# A nanobody against a Haliotis cytochrome c oxidase assembly factor

The target is cytochrome c oxidase assembly factor 1 homolog from Haliotis, possibly just one domain of it: MVHIPTSALKNVAAFGGMFVLGSAFYMTEKIQERFRKEDYYRLPMKMLRNYQPAVEAFGQPIVSKRLDLGDIQHNRVDGLNASLLIPVKGPKDKGSLYVQASRLSGKDSWAVDQLDLELKSTGQRWTFYRKPAEEPAS

The starting binder is a 116-residue nanobody (VHH): QVQLQESGGGLVQPGGSLRLSCAASGDISKFKNTGWYRQSPGKQRELVATILSSGVALHVYSVKGRFTISRENAKNAWYLQMNSLKPEDTGVYYCHALDKGRRESWGQGTQVTVSS

Modelled complex:
């Protein structure tokens, strides 16, 4: 009969716990990657990095952070509409990029309708882009 | 507590210009940002423009290219140059400052009316 010391049981429990956490992290990272590949994510990030006041306020590089996938009020994507809150930061400041994007059908390209930026340091939020001509005035 | 006082509001025709001034009772060099909000009848107060202590100026999309914020630390004042005014710009304009602890200071407001 094999004697299993208490230390071996603790090690098995620790590895089991680490496997569950590692699997959950891998799954959420795959979901994050899917969002980051979409035009409703990529286009806003490109537009933010080309927005000179943001470049000056954040410094370079401006990088995105993980989406809060549990925040379904700010992170909602269906077949025609996308709304995201992308956390962003640079060397000088942190902030949030609010994205509204849409498309006419599931096979059409995404268009950015509105971008708002919020600075962490001030708590102020403003629209820095709105799609011309087809959108109501804000 | 720093006190803020707006001046420069008034009645102007569409396409006209106004320059708003905000005078602060104390040293503004310590504020994280200084700026302007406005409130139109029946609407919530909204940001118009702000300038960070670094000198970075931020303007909301609706006033971009028409309004210019500036700041003079030596005079404890900041300004909003408003050009090409539209009836939609009508409202009460408030100067605003935020310190490093996120304490807000507000002016009492100055009326801007753009009417043909």
């Amino acid at each position: 009969m094999v004697h299993i010391p208490t230390s071996a049981l603790k090690n098995v429990a620790a590895f089991g716990g680490m496997f569950v956490l590692g699997s959950a992290f891998y799954m959420t990272e795959k979901i994050q990657e899917r969002f980051r590949k979409e035009d409703y994510y990529r286009l806003p990030m490109k537009m933010l990095r080309n927005y000179q006041p943001a470049v000056e306020a954040f410094g370079q590089p401006i990088v995105s952070k993980r989406l809060d996938l549990g925040d379904i009020q700010h992170n909602r994507v269906d077949g025609l509409n996308a709304s995201l809150l992308i956390p962003v930061k640079g060397p000088k400041d942190k902030g949030s990029l609010y994205v509204q994007a849409s498309r006419l059908s599931g096979k059409d390209s995404w268009a950015v309708d509105q971008l708002d930026l919020e600075l962490k340091s001030t708590g102020q939020r403003w629209t820095f882009y709105r799609k011309p001509a087809e959108e109501p005035a804000s | 507590q720093v006190q803020l006082q707006e001046s420069g509001g008034g009645l102007v025709q569409p396409g006209g210009s106004l320059r708003l001034s905000c005078a602060a009772s104390g040293d503004i060099s310590k504020f994280k940002n200084t700026g302007w909000y406005r409130q139109s009848p029946g609407k919530q107060r909204e940001l118009v423009a702000t300038i960070l202590s670094s000198g970075v100026a931020l303007h909301v999309y609706s006033v971009k290219g028409r309004f210019t914020i500036s700041r003079e630390n030596a005079k404890n004042a900041w300004y909003l140059q408003m050009n090409s005014l539209k009836p939609e710009d009508t409202g009460v304009y408030y100067c605003h400052a935020l310190d490093k602890g996120r304490r807000e200071s507000w002016g009492q407001g100055t009326q801007v009316t753009v009417s043909s």

Residues are numbered sequentially along each chain, not by an antibody scheme. The target site combines a helical patch (Pro53, Glu56, Ala57) with the stretch from Leu119 to Arg130, which turns through a loop at Lys120 to Thr122 and continues as a strand. The binder's CDR1 and CDR3 meet that loop, CDR2 reaches the helical patch and Leu119, and the framework lies along the strand.

All structures and binding changes here are computed predictions, not measurements. Each step makes substitutions in the baseline, the best design up to that point.

## Step 1. Does N33L+R102A retain, exceed or fall short of the baseline's binding?

It is predicted to fall short. In the baseline, the binder's Asn33 in CDR1 rests against target Thr122 and hydrogen-bonds to Gln124, while Arg102 in CDR3 bonds to the backbone of target Lys120. Neither leucine nor alanine has a side chain that can make such bonds. The variant cannot be placed reliably on the target, and either loss could be responsible.

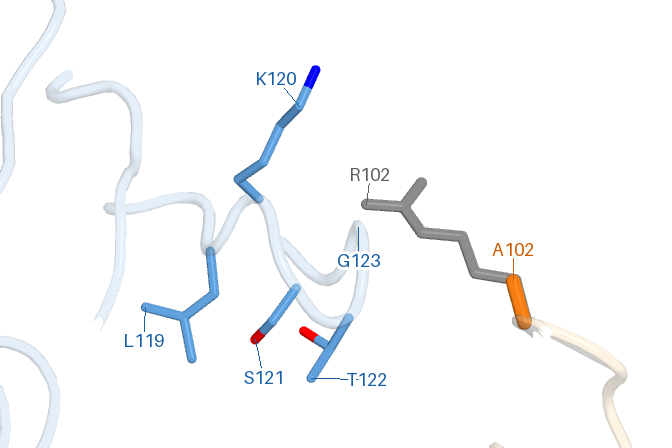
R102A overlaid on the baseline pose near target Lys120 to Thr122, with the old side chain gray, the new one orange and target residues blue. In every panel, a dashed line is a polar contact in that particular model; only those that persist from model to model count as bonds in the text.

## Step 2. Which binds more strongly, L52I+R102D or the baseline?

The baseline, by a wide predicted margin. The binder's Leu52 in CDR2 makes a hydrophobic contact with target Leu119, and isoleucine moves the side chain's branch closer to the backbone. Aspartate at 102 reverses the charge and cannot donate arginine's hydrogen bond. With no dependable model of the complex, the two effects cannot be separated.

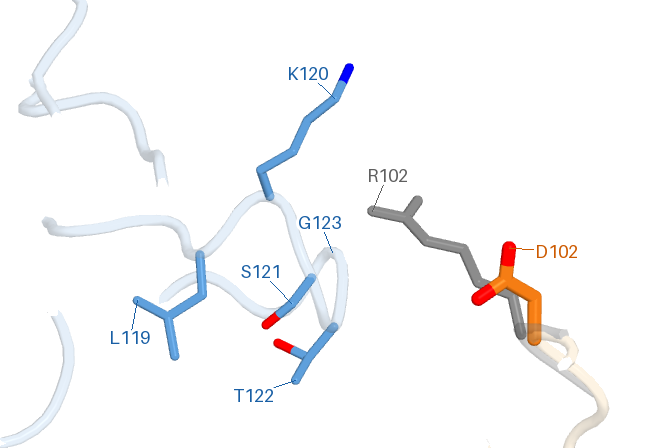
R102D overlaid on the baseline pose beside target Lys120, Ser121 and Thr122.

## Step 3. Could S54N give the binder a tighter hold?

No, the predicted hold is much looser. The binder's Ser54 in CDR2 has no consistent contact with the target, and the asparagine variant has no well-defined binding position. Contacts do not explain this, though a change in loop shape might.

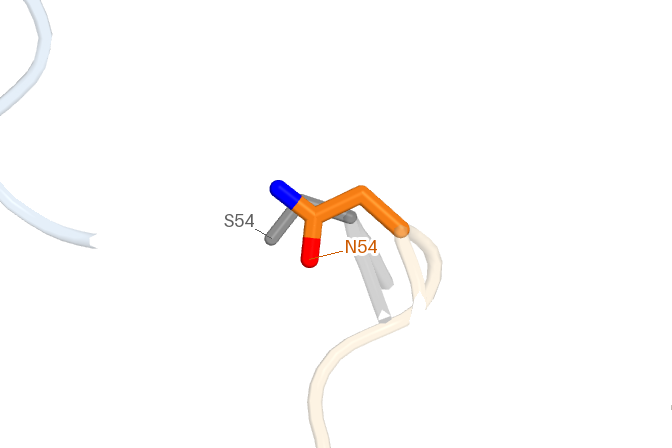
S54N overlaid on the baseline pose, with no target residue near enough to draw.

## Step 4. Would A57Y+L58Y compromise the hold?

Yes, severely, according to the prediction. In CDR2, the binder's Ala57 only grazes target Pro53, while Leu58 sits against both Pro53 and Trp126. Two neighboring tyrosines may be too bulky for this space, but the variant's placement is too uncertain to tell.

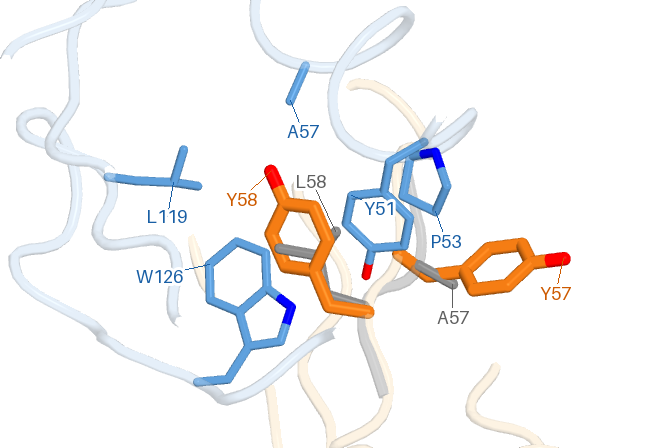
A57Y+L58Y overlaid on the baseline pose near target Tyr51, Pro53 and Trp126.

## Step 5. What happens to binding with L58I?

Predicted binding improves greatly, and this variant becomes the baseline. The binder's Ile58 keeps leucine's contact with target Trp126 but gives up the one with Pro53. Binder residues Leu47 and Thr50 also ease away from target Gln124.

The lost contacts do not account for a gain. Isoleucine's branching favors an extended backbone, so it may steady this end of CDR2 or fit the tryptophan ring better.

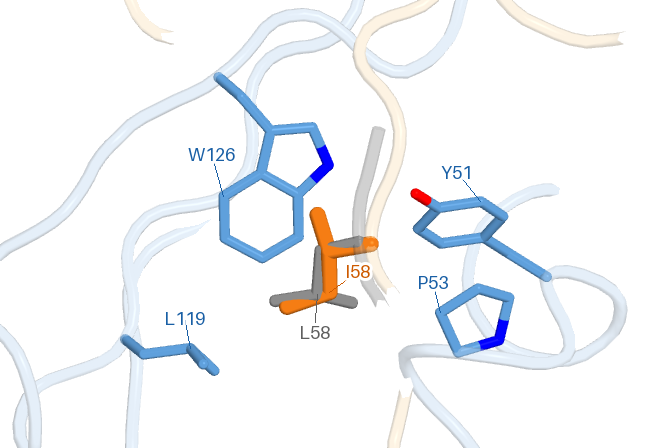
L58I beside target Tyr51, Pro53, Leu119 and Trp126.

## Step 6. Does K32F+I58Q gain or lose affinity?

It loses a great deal of predicted affinity. In the current baseline, the binder's Lys32 in CDR1 hydrogen-bonds to the backbone of target Ser121, which phenylalanine's ring cannot do. Glutamine at 58 replaces a hydrophobic partner for target Trp126 with a polar amide. No trustworthy arrangement emerges, and either substitution could contribute.

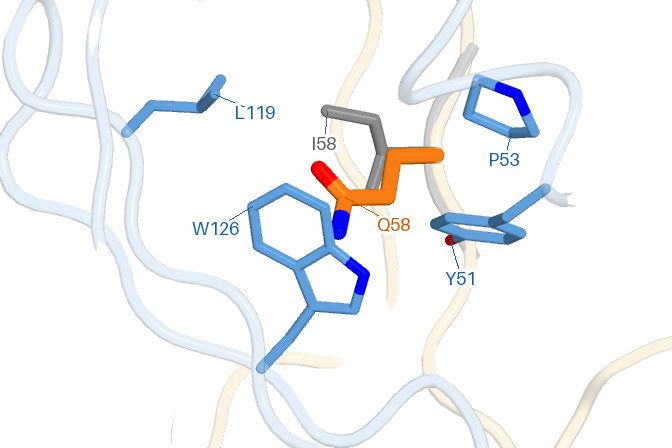
I58Q overlaid on the baseline pose near target Pro53 and Trp126.

## Step 7. Does T50S+R102Q match, beat or trail the baseline?

It roughly matches it in predicted binding, and is not carried forward. The binder's Thr50 in CDR2 only brushes target Gln124, whereas Ser50 hydrogen-bonds to it. Arg102, which in this baseline bonds to the backbone of target Thr122, becomes a glutamine that just reaches Ser121.

Elsewhere, the binder's Asn33 settles against Thr122, and its Leu47 against Gln124 and Trp126. These gains may offset the lost arginine bond, or that bond may matter little.

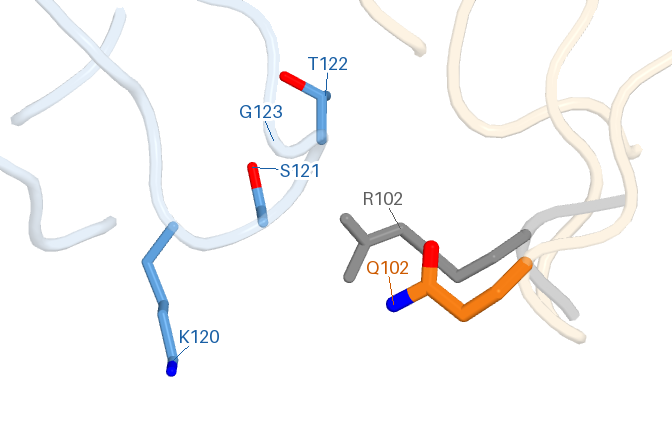
R102Q beside target Lys120, Ser121 and Thr122.

## Step 8. Of L52R+I58L and the baseline, which is the stronger binder?

The baseline is predicted to be far stronger. Restoring leucine at binder position 58, against target Trp126, undoes the favorable change of step 5. Arginine at 52 also brings a long, charged side chain to hydrophobic target Leu119. Both plausibly cost something, though the variant's position on the target is unresolved.

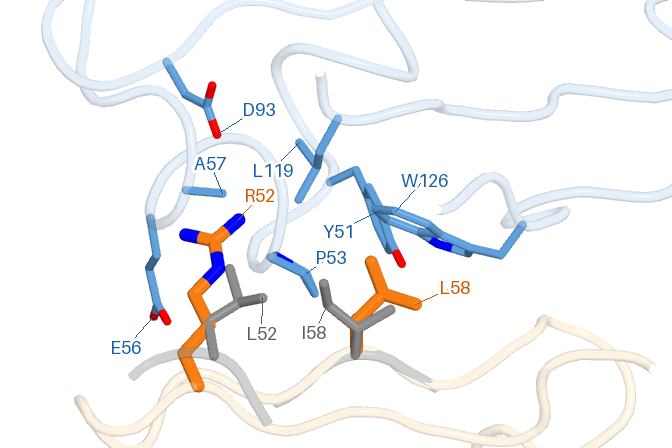
L52R+I58L overlaid on the baseline pose near target Glu56, Leu119 and Trp126.

## Step 9. Could L52T tighten the hold?

No, the modelled hold is far looser, and the binder has no convincing position on the target. Because this substitution stands alone, it shows that binder position 52 is sensitive in its own right. Threonine is shorter and more polar than leucine, and probably cannot cover target Leu119 as well.

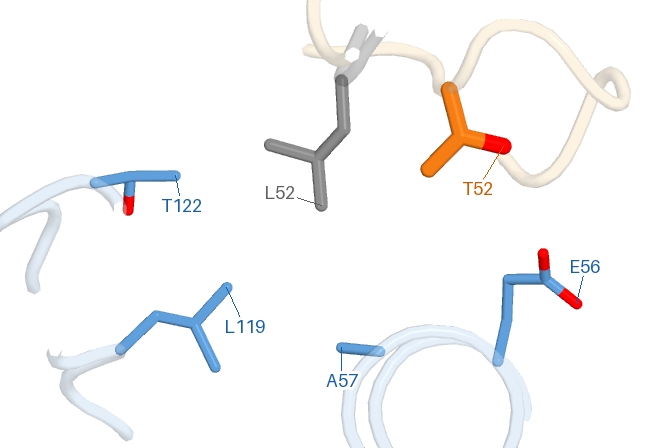
L52T with target Glu56, Ala57, Leu119 and Thr122.

## Step 10. Is V56T likely to compromise the hold?

Unlikely: the predicted hold stays about the same, and the baseline keeps valine. The binder's Val56 in CDR2 lies against Pro53 and Glu56 on the target's helical patch. Threonine has nearly the same shape, preserves both contacts and adds a hydrogen bond to Glu56. That bond may merely replace ones both groups would make with water.

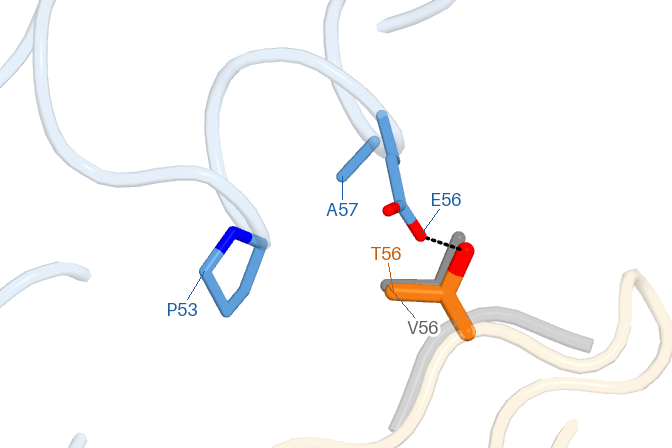
V56T beside target Pro53, Glu56 and Ala57.

## Step 11. What happens when the binder carries H96M+L98I?

Binding is predicted to deteriorate. In CDR3, the binder's Met96 touches target Gln124 as lightly as histidine does, while Ile98 contacts Gln124 in place of leucine's partner, Thr122. The binder's Asn33 gains contact with Thr122, and its Leu47 with Trp126, without rescuing the result. Losing leucine's fit against the target loop may be the cost, but the methionine is not tested separately.

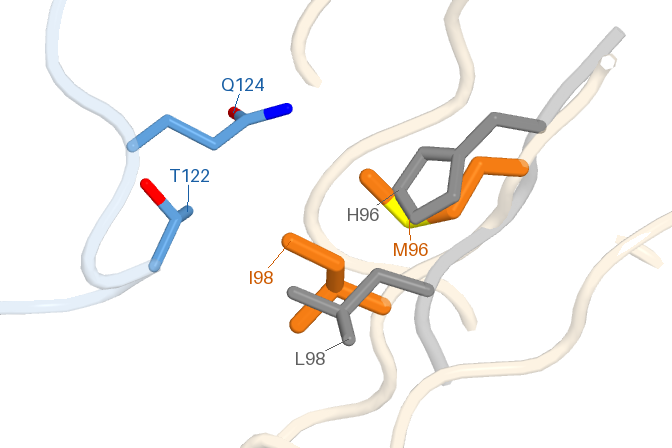
H96M+L98I beside target Thr122 and Gln124.

## Step 12. Does L52P+R102L raise or lower affinity?

It lowers predicted affinity sharply, leaving the binding arrangement uncertain. Proline at binder position 52 removes the leucine that meets target Leu119 and constrains the CDR2 backbone. Leucine at 102 cannot make arginine's bond to the backbone of target Thr122. Step 9 makes position 52 a likely contributor, though both could matter.

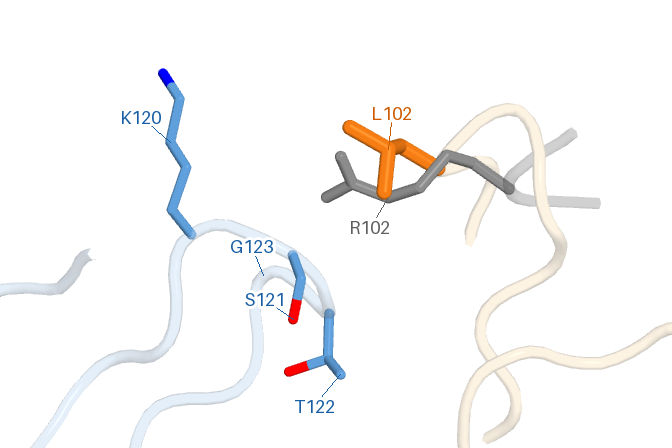
R102L with target Lys120, Ser121 and Thr122.

## Step 13. Does N33I+L52S keep, surpass or fall short of the baseline's binding?

It falls far short in the prediction. Isoleucine at binder position 33 cannot reproduce asparagine's hydrogen bond to target Gln124, and serine at 52 offers little hydrophobic surface to target Leu119. No reliable complex is modelled, so the blame cannot be divided.

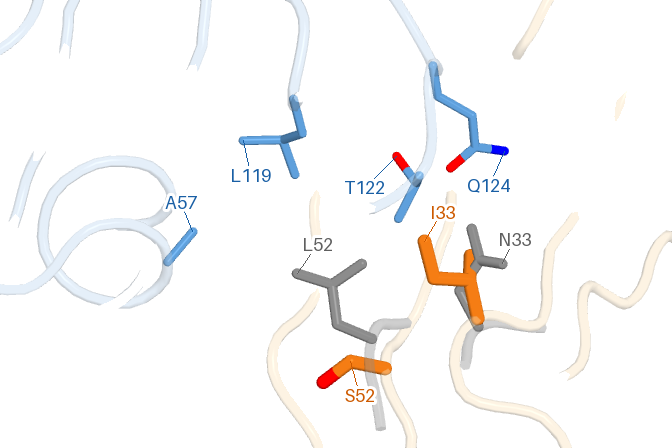
N33I+L52S overlaid on the baseline pose near target Leu119, Thr122 and Gln124.

## Step 14. How does N33S+T34M rank against the baseline?

The variant is predicted to bind more strongly and becomes the baseline, with Ile58 retained. The binder's Ser33 keeps the hydrogen bond to target Gln124 using a smaller side chain. Next to it in CDR1, neither Thr34 nor Met34 makes a lasting target contact.

The contacts therefore leave the gain unexplained. Serine may bond with better geometry, or methionine, common at this position in nanobodies, may support the loop from within the fold. Neither can be credited alone.

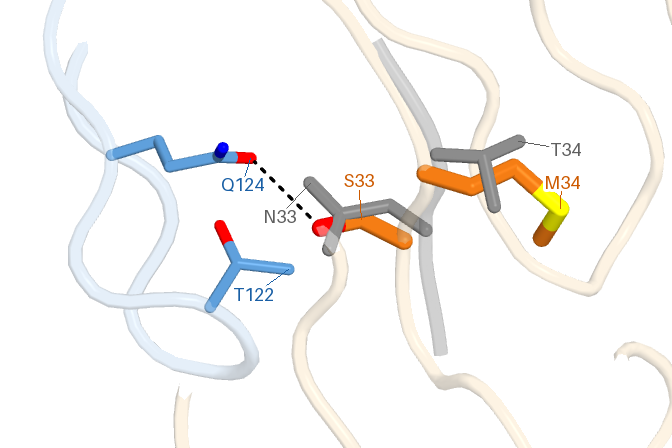
N33S+T34M near target Thr122 and Gln124.

## Step 15. Could K32L give a firmer hold?

No, the predicted hold stays similar, and Lys32 remains. Leucine loses the binder's hydrogen bond to the backbone of target Ser121 and only skims that residue. The bond thus seems dispensable, perhaps because a flexible lysine at the rim of an interface is about as well served by water.

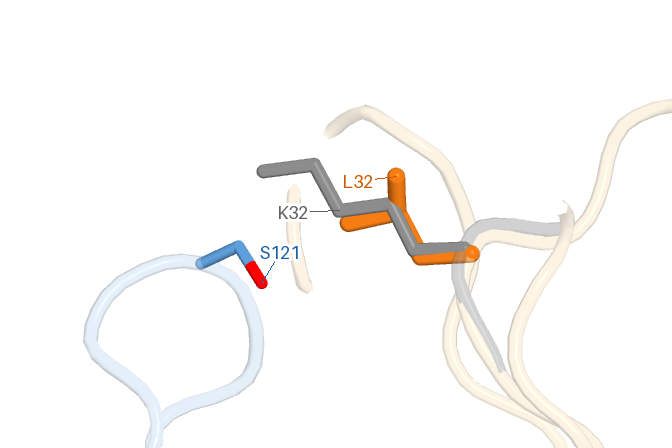
K32L beside target Ser121.

## Step 16. Would V56Y compromise the binder's hold?

Yes, the prediction is a much weaker hold. The binder's Tyr56 still meets target Pro53 and Glu56, but contacts change farther away. Binder residues Ser33 and Tyr37 lose their hydrogen bonds to target Gln124, and Tyr61 loses one to the backbone of target Arg130.

The binder's Leu47 and Thr50 move against Gln124 instead, with Thr50 hydrogen-bonding to it. Since valine-sized threonine is tolerated, the large ring probably nudges the binder out of its preferred seat.

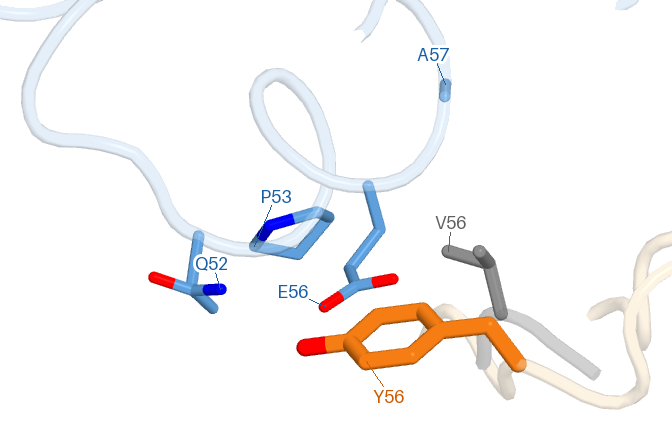
V56Y beside target Gln52, Pro53, Glu56 and Ala57.

## Step 17. What does L52Y do to binding?

Predicted binding deteriorates greatly, and the variant has no clear placement. Tyrosine puts a large ring where the binder's leucine meets target Leu119. As the smaller threonine also fares badly alone, this spot seems to need leucine's particular size and hydrophobic shape.

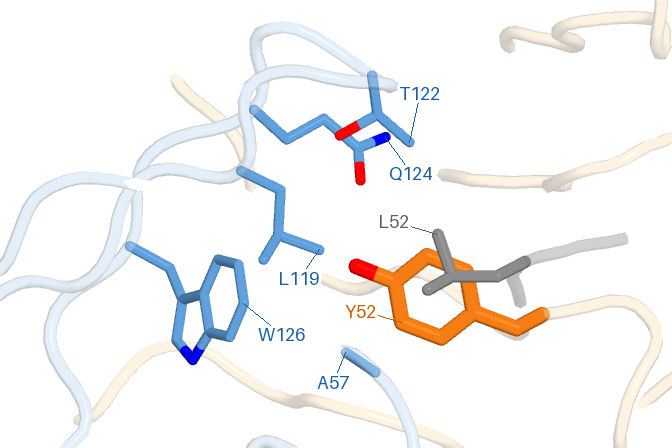
L52Y with target Ala57, Leu119, Thr122, Gln124 and Trp126.

## Which design comes out best?

The design from step 14 carries N33S+T34M+L58I. It has a confidently modelled interface and is predicted to bind far better than the starting nanobody.

Its sequence is: QVQLQESGGGLVQPGGSLRLSCAASGDISKFKSMGWYRQSPGKQRELVATILSSGVAIHVYSVKGRFTISRENAKNAWYLQMNSLKPEDTGVYYCHALDKGRRESWGQGTQVTVSS

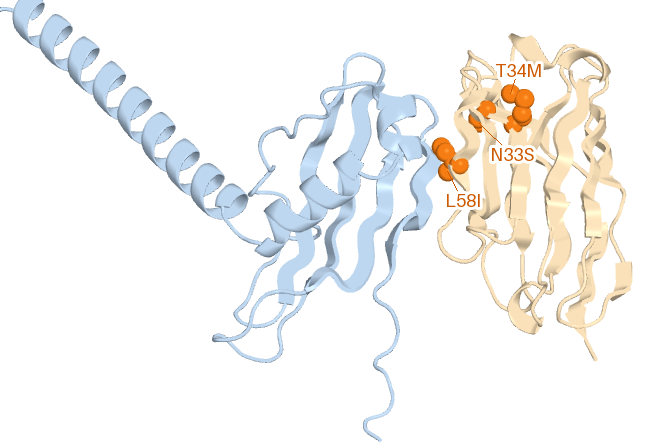
The final complex, with the target pale blue, the binder pale orange and side chains that differ from the start as orange spheres.

## What does this target want from a binder?

The predictions favor closely fitted hydrophobic side chains in CDR2. That means leucine at binder position 52 against target Leu119, isoleucine at 58 against Trp126, and compact valine or threonine at 56 against Pro53 and Glu56. Every variant replacing Leu52 fares far worse, although only threonine and tyrosine are tested alone.

At target Gln124, the favored design offers hydrogen bonds from the binder's Ser33 and Tyr37, with Met34 accompanying the serine. The binder's Leu98 covers target Thr122, and its Val60 adds to the contact with Trp126. Binder Tyr61 lies along target Thr127 to Arg130, bonding to the backbone at both ends. Tyr37, Val60 and Tyr61 are never varied, so their importance is inferred from structure alone.

The rim appears more forgiving: the binder's Lys32 can become leucine, and Arg102 can become glutamine alongside T50S, with little predicted change. The predictions argue against a bulky ring at binder position 52 or 56, against asparagine at 54 despite serine's lack of steady contact there, and, less firmly, against hydrophobic residues at 33 or glutamine at 58. Overall, they favor preserving the fit over simply adding contacts.